Antibody Fv substitutions against a Flavobacteriaceae STAS/SEC14 domain-containing protein

The target, a STAS/SEC14 domain-containing protein or one domain of it: MIHSLTNNLLAVHELDIGVFRFYPNLVISEIKEGTVVTFEKALPLFSIGMEYYDMDTSLVYISDRKNSYSIDPTLHMEAKEIFSNLIGYGVVAYNEMSRKIAALEQKFVACPMGVFNSLDEAKIWAQDLLK

The starting Fv, numbered sequentially along each chain: VH: QVQLVQSGAEVKKPGSSVKVSCKASGGTFSSGSISWVRQAPGQGLEWMGGIGTKSGTTNYAQKFQGRVTITADESTSTAYMELSSLRSEDTAVYYCARKLTGDPNSNFWGQGTLVTVSS VL: DIQMTQSPSSLSASVGDRVTITCRASQSGVFSLNWYQQKPGKAPKLLIYAVSNLQSGVPSRFSGSGSGTDFTLTISSLQPEDFATYYCQQRFYPIATFGQGTKVEIK

The two are predicted to dock like this:
Amino acid sequence: MIHSLTNNLLAVHELDIGVFRFYPNLVISEIKEGTVVTFEKALPLFSIGMEYYDMDTSLVYISDRKNSYSIDPTLHMEAKEIFSNLIGYGVVAYNEMSRKIAALEQKFVACPMGVFNSLDEAKIWAQDLLK
Amino acid sequence: QVQLVQSGAEVKKPGSSVKVSCKASGGTFSSGSISWVRQAPGQGLEWMGGIGTKSGTTNYAQKFQGRVTITADESTSTAYMELSSLRSEDTAVYYCARKLTGDPNSNFWGQGTLVTVSS
Amino acid sequence: DIQMTQSPSSLSASVGDRVTITCRASQSGVFSLNWYQQKPGKAPKLLIYAVSNLQSGVPSRFSGSGSGTDFTLTISSLQPEDFATYYCQQRFYPIATFGQGTKVEIK
Repeated sequence: MIHSLTNNLLAVHELDIGVFRFYPNLVISEIKEGTVVTFEKALPLFSIGMEYYDMDTSLVYISDRKNSYSIDPTLHMEAKEIFSNLIGYGVVAYNEMSRKIAALEQKFVACPMGVFNSLDEAKIWAQDLLK
Repeated sequence: QVQLVQSGAEVKKPGSSVKVSCKASGGTFSSGSISWVRQAPGQGLEWMGGIGTKSGTTNYAQKFQGRVTITADESTSTAYMELSSLRSEDTAVYYCARKLTGDPNSNFWGQGTLVTVSS
Repeated sequence: DIQMTQSPSSLSASVGDRVTITCRASQSGVFSLNWYQQKPGKAPKLLIYAVSNLQSGVPSRFSGSGSGTDFTLTISSLQPEDFATYYCQQRFYPIATFGQGTKVEIK
């Protein structure tokens, strides 16, 4: 049951910045190649997230970084203010550059953060956080 | 089927309080939230506040802070909205609305409760 | 609390017309922007959630768009059953706010 968090896919949303898979306690994102994720560009994601999750729902977000993109570091602080129920931010990195970028982001992430070599590892970590 | 049934119409005097009930059926009561919205005759919709039905966490519009109290009772699947220090301007139809966790399409409304405040 | 201003407050249009209603937030920020339809004597009905997502069972002639502080509900070809008052609603956790409404009359 290592993947129980993904047994019930609620929806897949294709947004301008990428594809987002919504589960009861988990969002998995794949951002498009070359995207610069700013607060303004993330607003559609936050708007949709408010429709799936309330404050009573513990939430983990996993960024599956199959593509290269950059993120405005202030976004992490704003995201936590909006989703105070966010208890984990996971990054799946497939190369050393992605790992270095995640390390820089860590300074701005206001919840437990993890960097993993595979989506399966990230899901196990998320399951432990959600207990 | 999710349904919301509200208590009946009330006539109140200025300075008194009113407590409107909203009984939910269908779905899990502790899933999502219940909000209260009012509409004065000929006027628009006005959001008053809401409650997370699992945590009991409440949030109120600034206009109603201090006058409105929203509660929920899981054992009876019923939410309540109490508005105190009533004035004639509080004459309105009061609606409860329910949203279930994990379902963006879930938006269910009670039938409305007319509260008339007159001297 | 964020204020939502709708424009116009009312309009008259013919069956088949394209109708556009706008909603402006008093400040930018993250919120779920919804659109509701309300007919006389009835509770509001959700049409669109999170800016542009059509509620199940709502005809495809309804669409939503917008970003920042400016949002739009469009009815591509107005039908007789579309006469109603339309409200935008923002939900900026944990608060929500409705616009003042736009009455659509069909001639």

All structures and binding effects here are computed, and none is measured.

Would you expect heavy-chain G102→A to loosen the starting design's hold on the target? No, the predicted hold is about the same. This CDR-H3 residue forms a backbone-to-backbone hydrogen bond with target Y52. Alanine keeps that bond, and its methyl group adds no new contact. The starting design remains the incumbent, the best so far, on which each variant is built and against which it is judged.

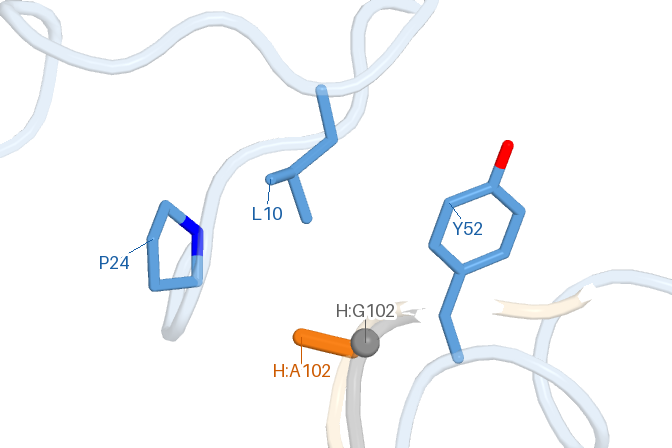
Heavy-chain G102→A near target L10, P24 and Y52, with the old side chain in gray, the new one in orange and target residues in blue. Only one of the repeated predictions is pictured each time, with dashes for its possible hydrogen bonds; the text counts only contacts that most of the models share.

Is heavy-chain G102→S bad news for binding? Yes, predicted binding suffers badly. The complex can no longer be modelled reliably, so the fate of the bond to target Y52 is unknown. Serine is only a hydroxyl larger than the tolerated alanine, and the contacts do not explain the difference.

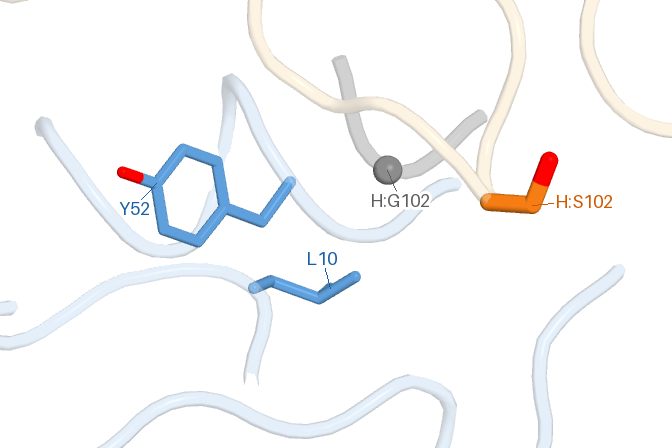
Heavy-chain G102→S beside target L10 and Y52.

What happens to binding in the heavy-chain P104→I / light-chain R91→A variant? It likely drops sharply, and no dependable binding mode emerges. In the incumbent, the CDR-H3 proline rests against target E51 and Y52, while the CDR-L3 arginine forms a salt bridge with E51 and a hydrogen bond to the backbone of target M50. Alanine can make neither arginine interaction, and branched isoleucine may fit poorly in the proline's place. Either could be responsible.

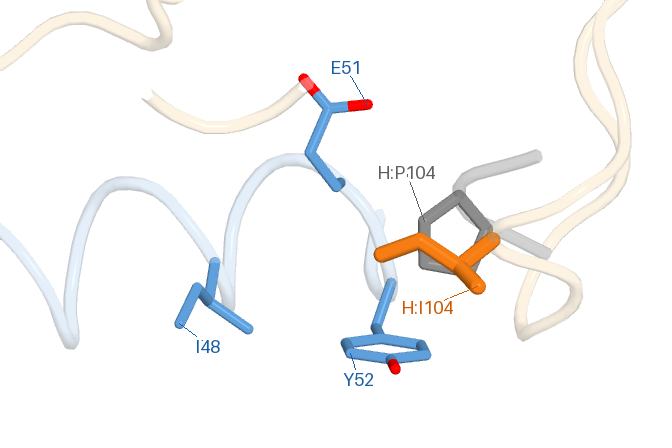
Heavy-chain P104→I with target I48, E51 and Y52.

Would you expect light-chain V30→L to weaken the grip? No, the modelled grip hardly changes. The CDR-L1 valine lies on a hydrophobic patch made of target F39, L43, F46, M50 and I82. Leucine keeps all but F39, which suggests that the patch accepts nonpolar side chains of somewhat different shapes. With no gain, valine stays.

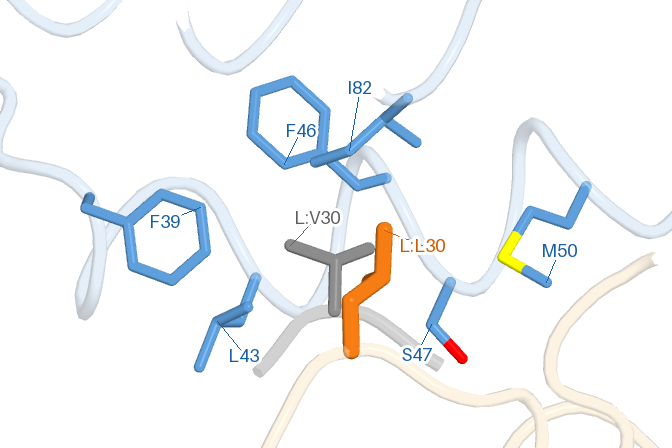
Light-chain V30→L among target F39, L43, F46, S47, M50 and I82.

Does heavy-chain K99→Y / D103→E spell trouble for binding? Yes, the predicted loss is large, and the antibody's placement becomes uncertain. Both positions are in CDR-H3. The lysine lies against target E51, pairs with its charge and hydrogen-bonds to its backbone, whereas the aspartate only grazes it. Tyrosine cannot supply the positive charge, and the longer glutamate may bring a negative one closer to E51. Their effects cannot be separated here.

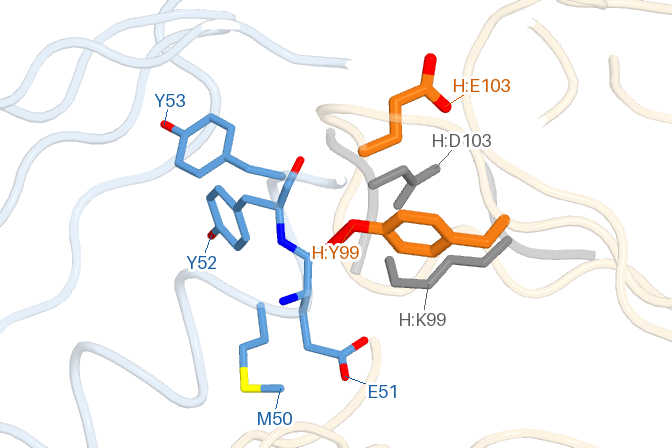
Heavy-chain K99→Y / D103→E near target M50, E51, Y52 and Y53.

What happens to binding with heavy-chain G52→A? It likely stays put. The CDR-H2 glycine makes only glancing contact with D56, in a target loop, and the same goes for alanine. There seems to be room for a methyl group but little for it to do, and the incumbent stands.

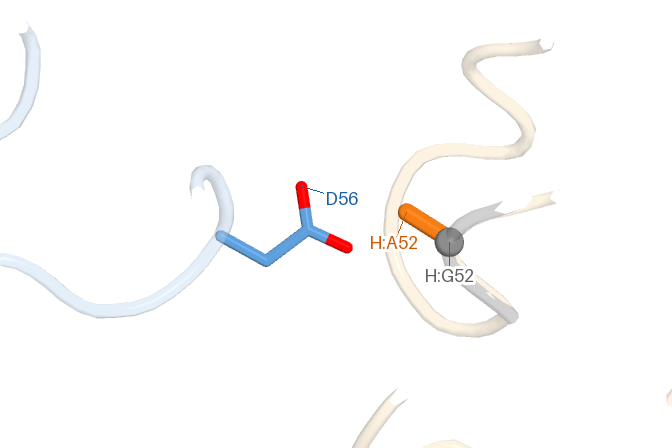
Heavy-chain G52→A beside target D56.

Would you expect heavy-chain S55→R / P104→F to loosen the hold? Yes, it is predicted to loosen greatly, leaving no trustworthy model of the complex. The CDR-H2 serine hydrogen-bonds to target D56 through both side chain and backbone. Arginine might seem a natural partner for an aspartate, but its length may spoil that close geometry. Phenylalanine could also crowd target E51 and Y52 where the proline sat, so the blame cannot be assigned.

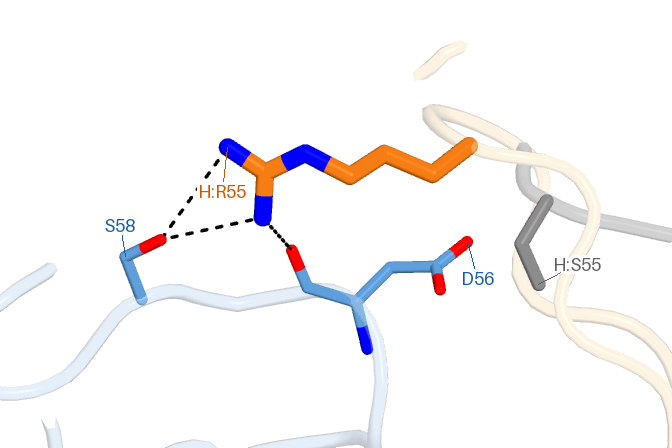
Heavy-chain S55→R near target D56 and S58.

Is light-chain N53→K bad news for binding? No, the prediction is neutral. The CDR-L2 asparagine brushes target H13 and I48, and lysine settles against I48, presumably using its hydrocarbon stem. This contact appears too peripheral to matter, and the substitution is not kept.

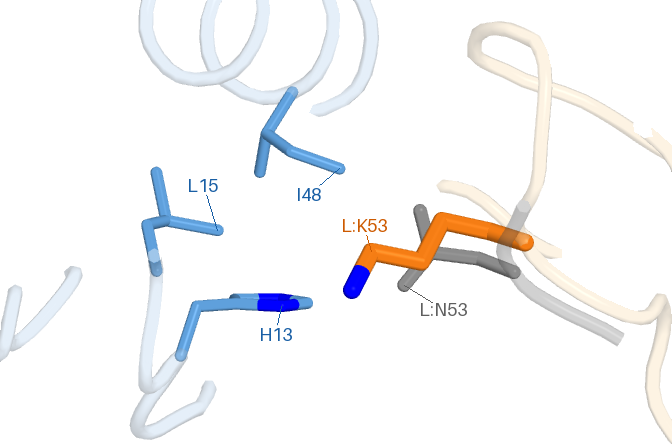
Light-chain N53→K with target H13, L15 and I48.

How does binding respond to heavy-chain P104→G? It likely goes down. The proline's packing against target E51 and Y52 disappears. Glycine forms a backbone-to-backbone hydrogen bond with E51 instead, and light-chain N34 also gains a hydrogen bond to E51. These apparently do not make up for the lost packing, or perhaps for a more flexible loop.

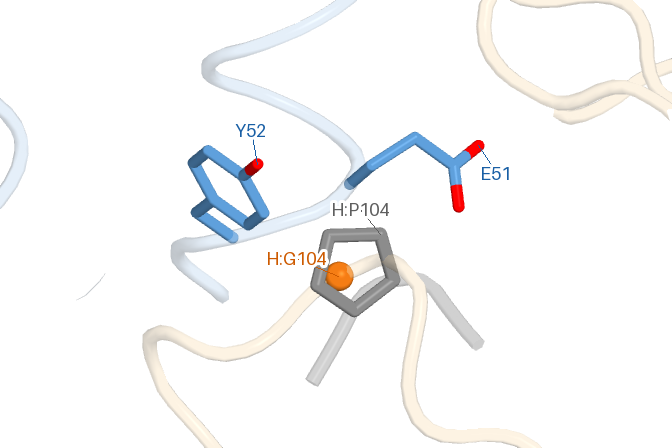
Heavy-chain P104→G beside target E51 and Y52.

Would you expect heavy-chain P104→E / light-chain N34→S to weaken the grip? Yes, the computed grip is far weaker, with no reliable bound arrangement. Glutamate replaces the proline that rests on target E51 and Y52, so repulsion from E51 is a plausible cause. The CDR-L1 asparagine has only marginal contact with E51, but its replacement may contribute too.

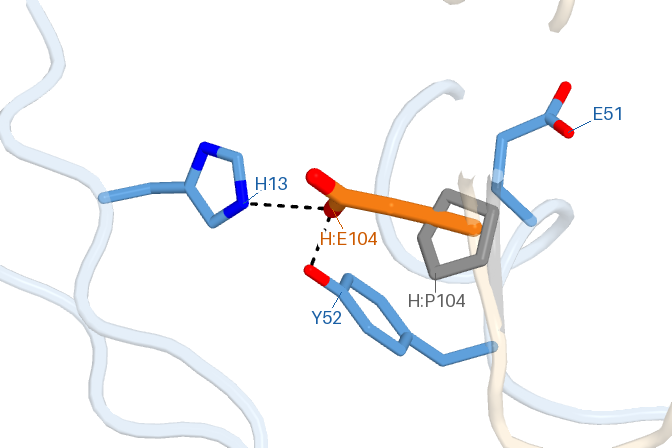
Heavy-chain P104→E near target H13, E51 and Y52.

Does heavy-chain G102→Y spell trouble for binding? No, predicted binding rises. Tyrosine keeps glycine's backbone bond to target Y52, lays its ring against target L10, P24, Y53 and T57, and hydrogen-bonds to the backbone of P24. It seems to fill a site that alanine and serine are too short to span, with a broad face for packing and a polar tip. This variant becomes the incumbent.

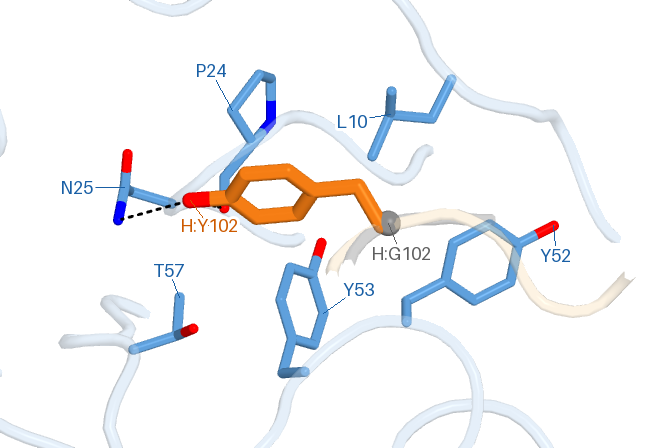
Heavy-chain G102→Y among target L10, P24, N25, Y52, Y53 and T57.

What happens to binding in the heavy-chain G32→A / light-chain R91→D variant? It likely falls steeply. The arginine's salt bridge gives way to an aspartate close to the like charge of target E51. In CDR-H1, the glycine's faint contact with target D54 is gone in the alanine. New packing of light-chain S32 on target M50 and light-chain F92 on target I82 does not rescue the variant. Repulsion is the likelier cause, though neither substitution is tested alone.

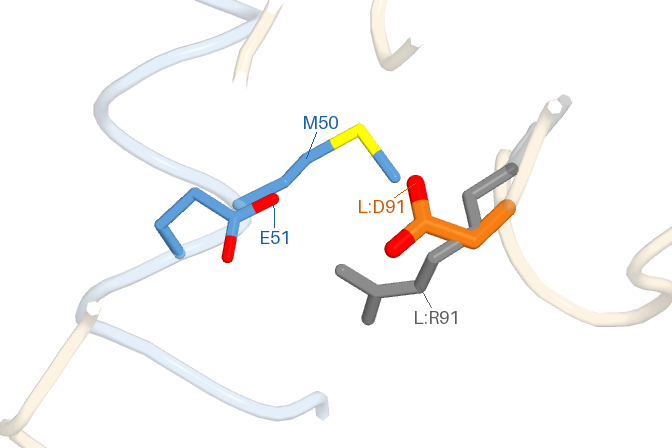
Light-chain R91→D beside target M50 and E51.

Would you expect heavy-chain G52→N / light-chain P94→E to loosen the hold? No, the predicted hold tightens. Where glycine only skimmed target D56, asparagine hydrogen-bonds to target D54, its amide being a suitable donor for a carboxylate. Position 94, in CDR-L3, has no lasting target contact as either proline or glutamate. Light-chain F31, F92 and Y93 also gain packing against target F39, I82 and D54, respectively. The new bond may help, but so may an indirect reshaping of CDR-L3, and the credit belongs to the pair. Both join heavy-chain Y102 in the new incumbent.

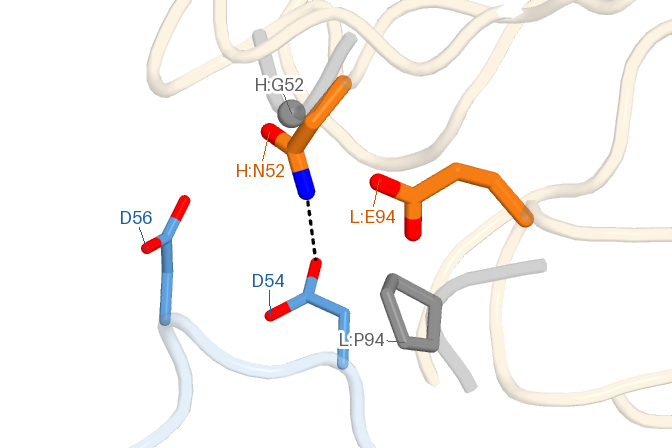
Heavy-chain G52→N / light-chain P94→E, shown with target D54 and D56.

Is heavy-chain Y102→R / light-chain R91→N bad news for binding? No, it is computed to be about neutral. Arginine at 102 keeps the packing on target L10 and P24 and the bonds to the backbones of P24 and Y52. It loses target Y53 and T57 but adds a hydrogen bond to target N25. Asparagine at 91 trades the salt bridge with target E51 for a hydrogen bond. Meanwhile, light-chain V30 gains packing on target F39, L43 and F46 as light-chain F31 leaves target F39 and I82. The salt bridge thus seems replaceable in this setting, although a gain at one position could mask a loss at the other. The incumbent stays.

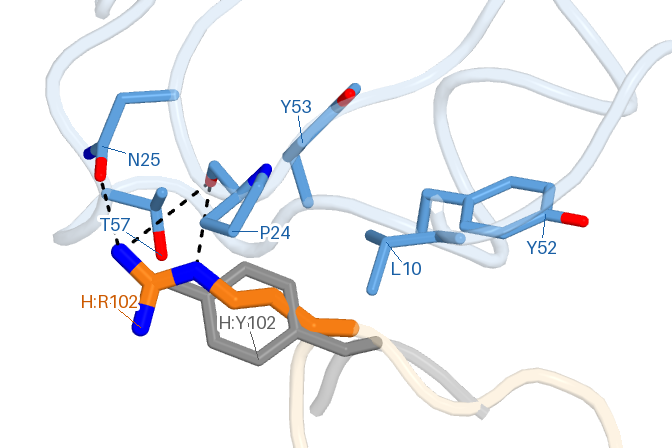
Heavy-chain Y102→R among target L10, P24, N25, Y52, Y53 and T57.

How does binding respond to heavy-chain P104→Q / light-chain F92→L? It likely goes down a long way. Glutamine keeps the proline's packing on target E51 and Y52 and adds hydrogen bonds to target H13 and Y52. However, the CDR-L3 phenylalanine covered target M50, M55 and I82, and leucine scarcely reaches M50. Light-chain Y49 loses its contact with E51, and light-chain V30 again gains the hydrophobic patch as F31 withdraws. Losing the aromatic ring is a plausible cause, but the glutamine cannot be cleared.

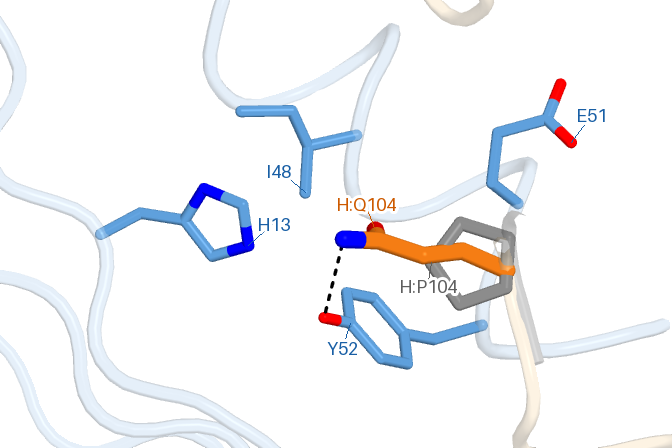
Heavy-chain P104→Q with target H13, I48, E51 and Y52.

Would you expect heavy-chain P104→A to weaken the grip? No, the modelled grip is much the same. Alanine still rests on target E51 and Y52, although heavy-chain Y102 loses its hydrogen bond to the backbone of target P24. Set beside the glycine result, this suggests that a small nonpolar side chain matters more than the proline ring itself. Proline is retained.

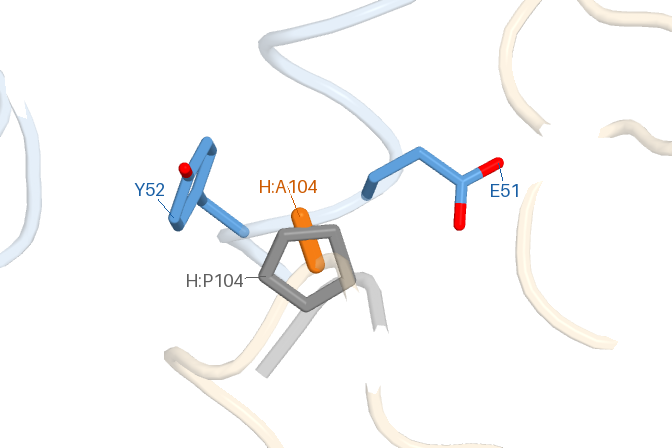
Heavy-chain P104→A beside target E51 and Y52.

Does heavy-chain T101→L / light-chain R91→E spell trouble for binding? Yes, predicted binding suffers heavily, and the complex cannot be placed with confidence. Leucine lacks the hydroxyl that lets the CDR-H3 threonine hydrogen-bond to target D54. Glutamate puts a negative charge where arginine paired with target E51. Either or both could account for the loss.

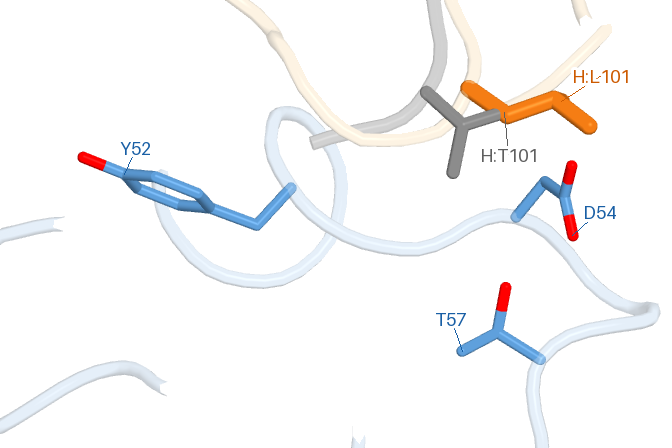
Heavy-chain T101→L near target Y52, D54 and T57, with the variant overlaid on the earlier design's pose.

The best design overall carries heavy-chain G52→N / G102→Y and light-chain P94→E. It is predicted to bind far better than the start, with a confidently modelled interface.

Its sequence: VH: QVQLVQSGAEVKKPGSSVKVSCKASGGTFSSGSISWVRQAPGQGLEWMGGINTKSGTTNYAQKFQGRVTITADESTSTAYMELSSLRSEDTAVYYCARKLTYDPNSNFWGQGTLVTVSS VL: DIQMTQSPSSLSASVGDRVTITCRASQSGVFSLNWYQQKPGKAPKLLIYAVSNLQSGVPSRFSGSGSGTDFTLTISSLQPEDFATYYCQQRFYEIATFGQGTKVEIK

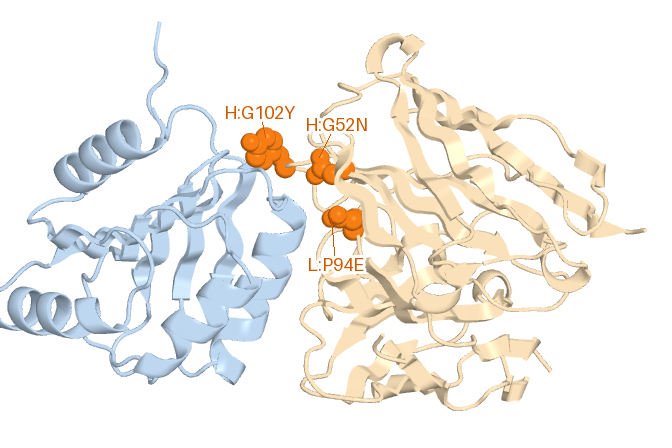
The whole final complex, with the target in pale blue, the binder in pale orange and side chains that differ from the start as orange spheres.

The predictions favor a binder that meets the target's acidic residues with positive charges and hydrogen-bond donors. Helical target E51 is served by heavy-chain K99 and light-chain R91, though asparagine at 91 is tolerated in one pairing. Target loop residues D54 and D56 take short polar side chains from heavy-chain N52, T101 and S55.

They also favor a large side chain with a polar tip at heavy-chain 102, reaching target L10 and P24 while its backbone bonds to target Y52. Tyrosine there is the only substitution predicted to help on its own. Heavy-chain 104 does best with compact proline or alanine against target E51 and Y52. On the light chain, aromatic F31, F92 and Y93 together cover hydrophobic target F39, M50, M55 and I82, and A50 sits against target S47 and I48.

The predictions argue against serine at heavy-chain 102 and glycine at 104. With less certainty, since the evidence comes from paired substitutions, they also disfavor new acidic residues near target E51, bulk at heavy-chain 104, a smaller side chain at light-chain 92, and loss of heavy-chain K99, S55 or T101. Extra hydrogen bonds are a poor guide on their own when hydrophobic packing is given up alongside them.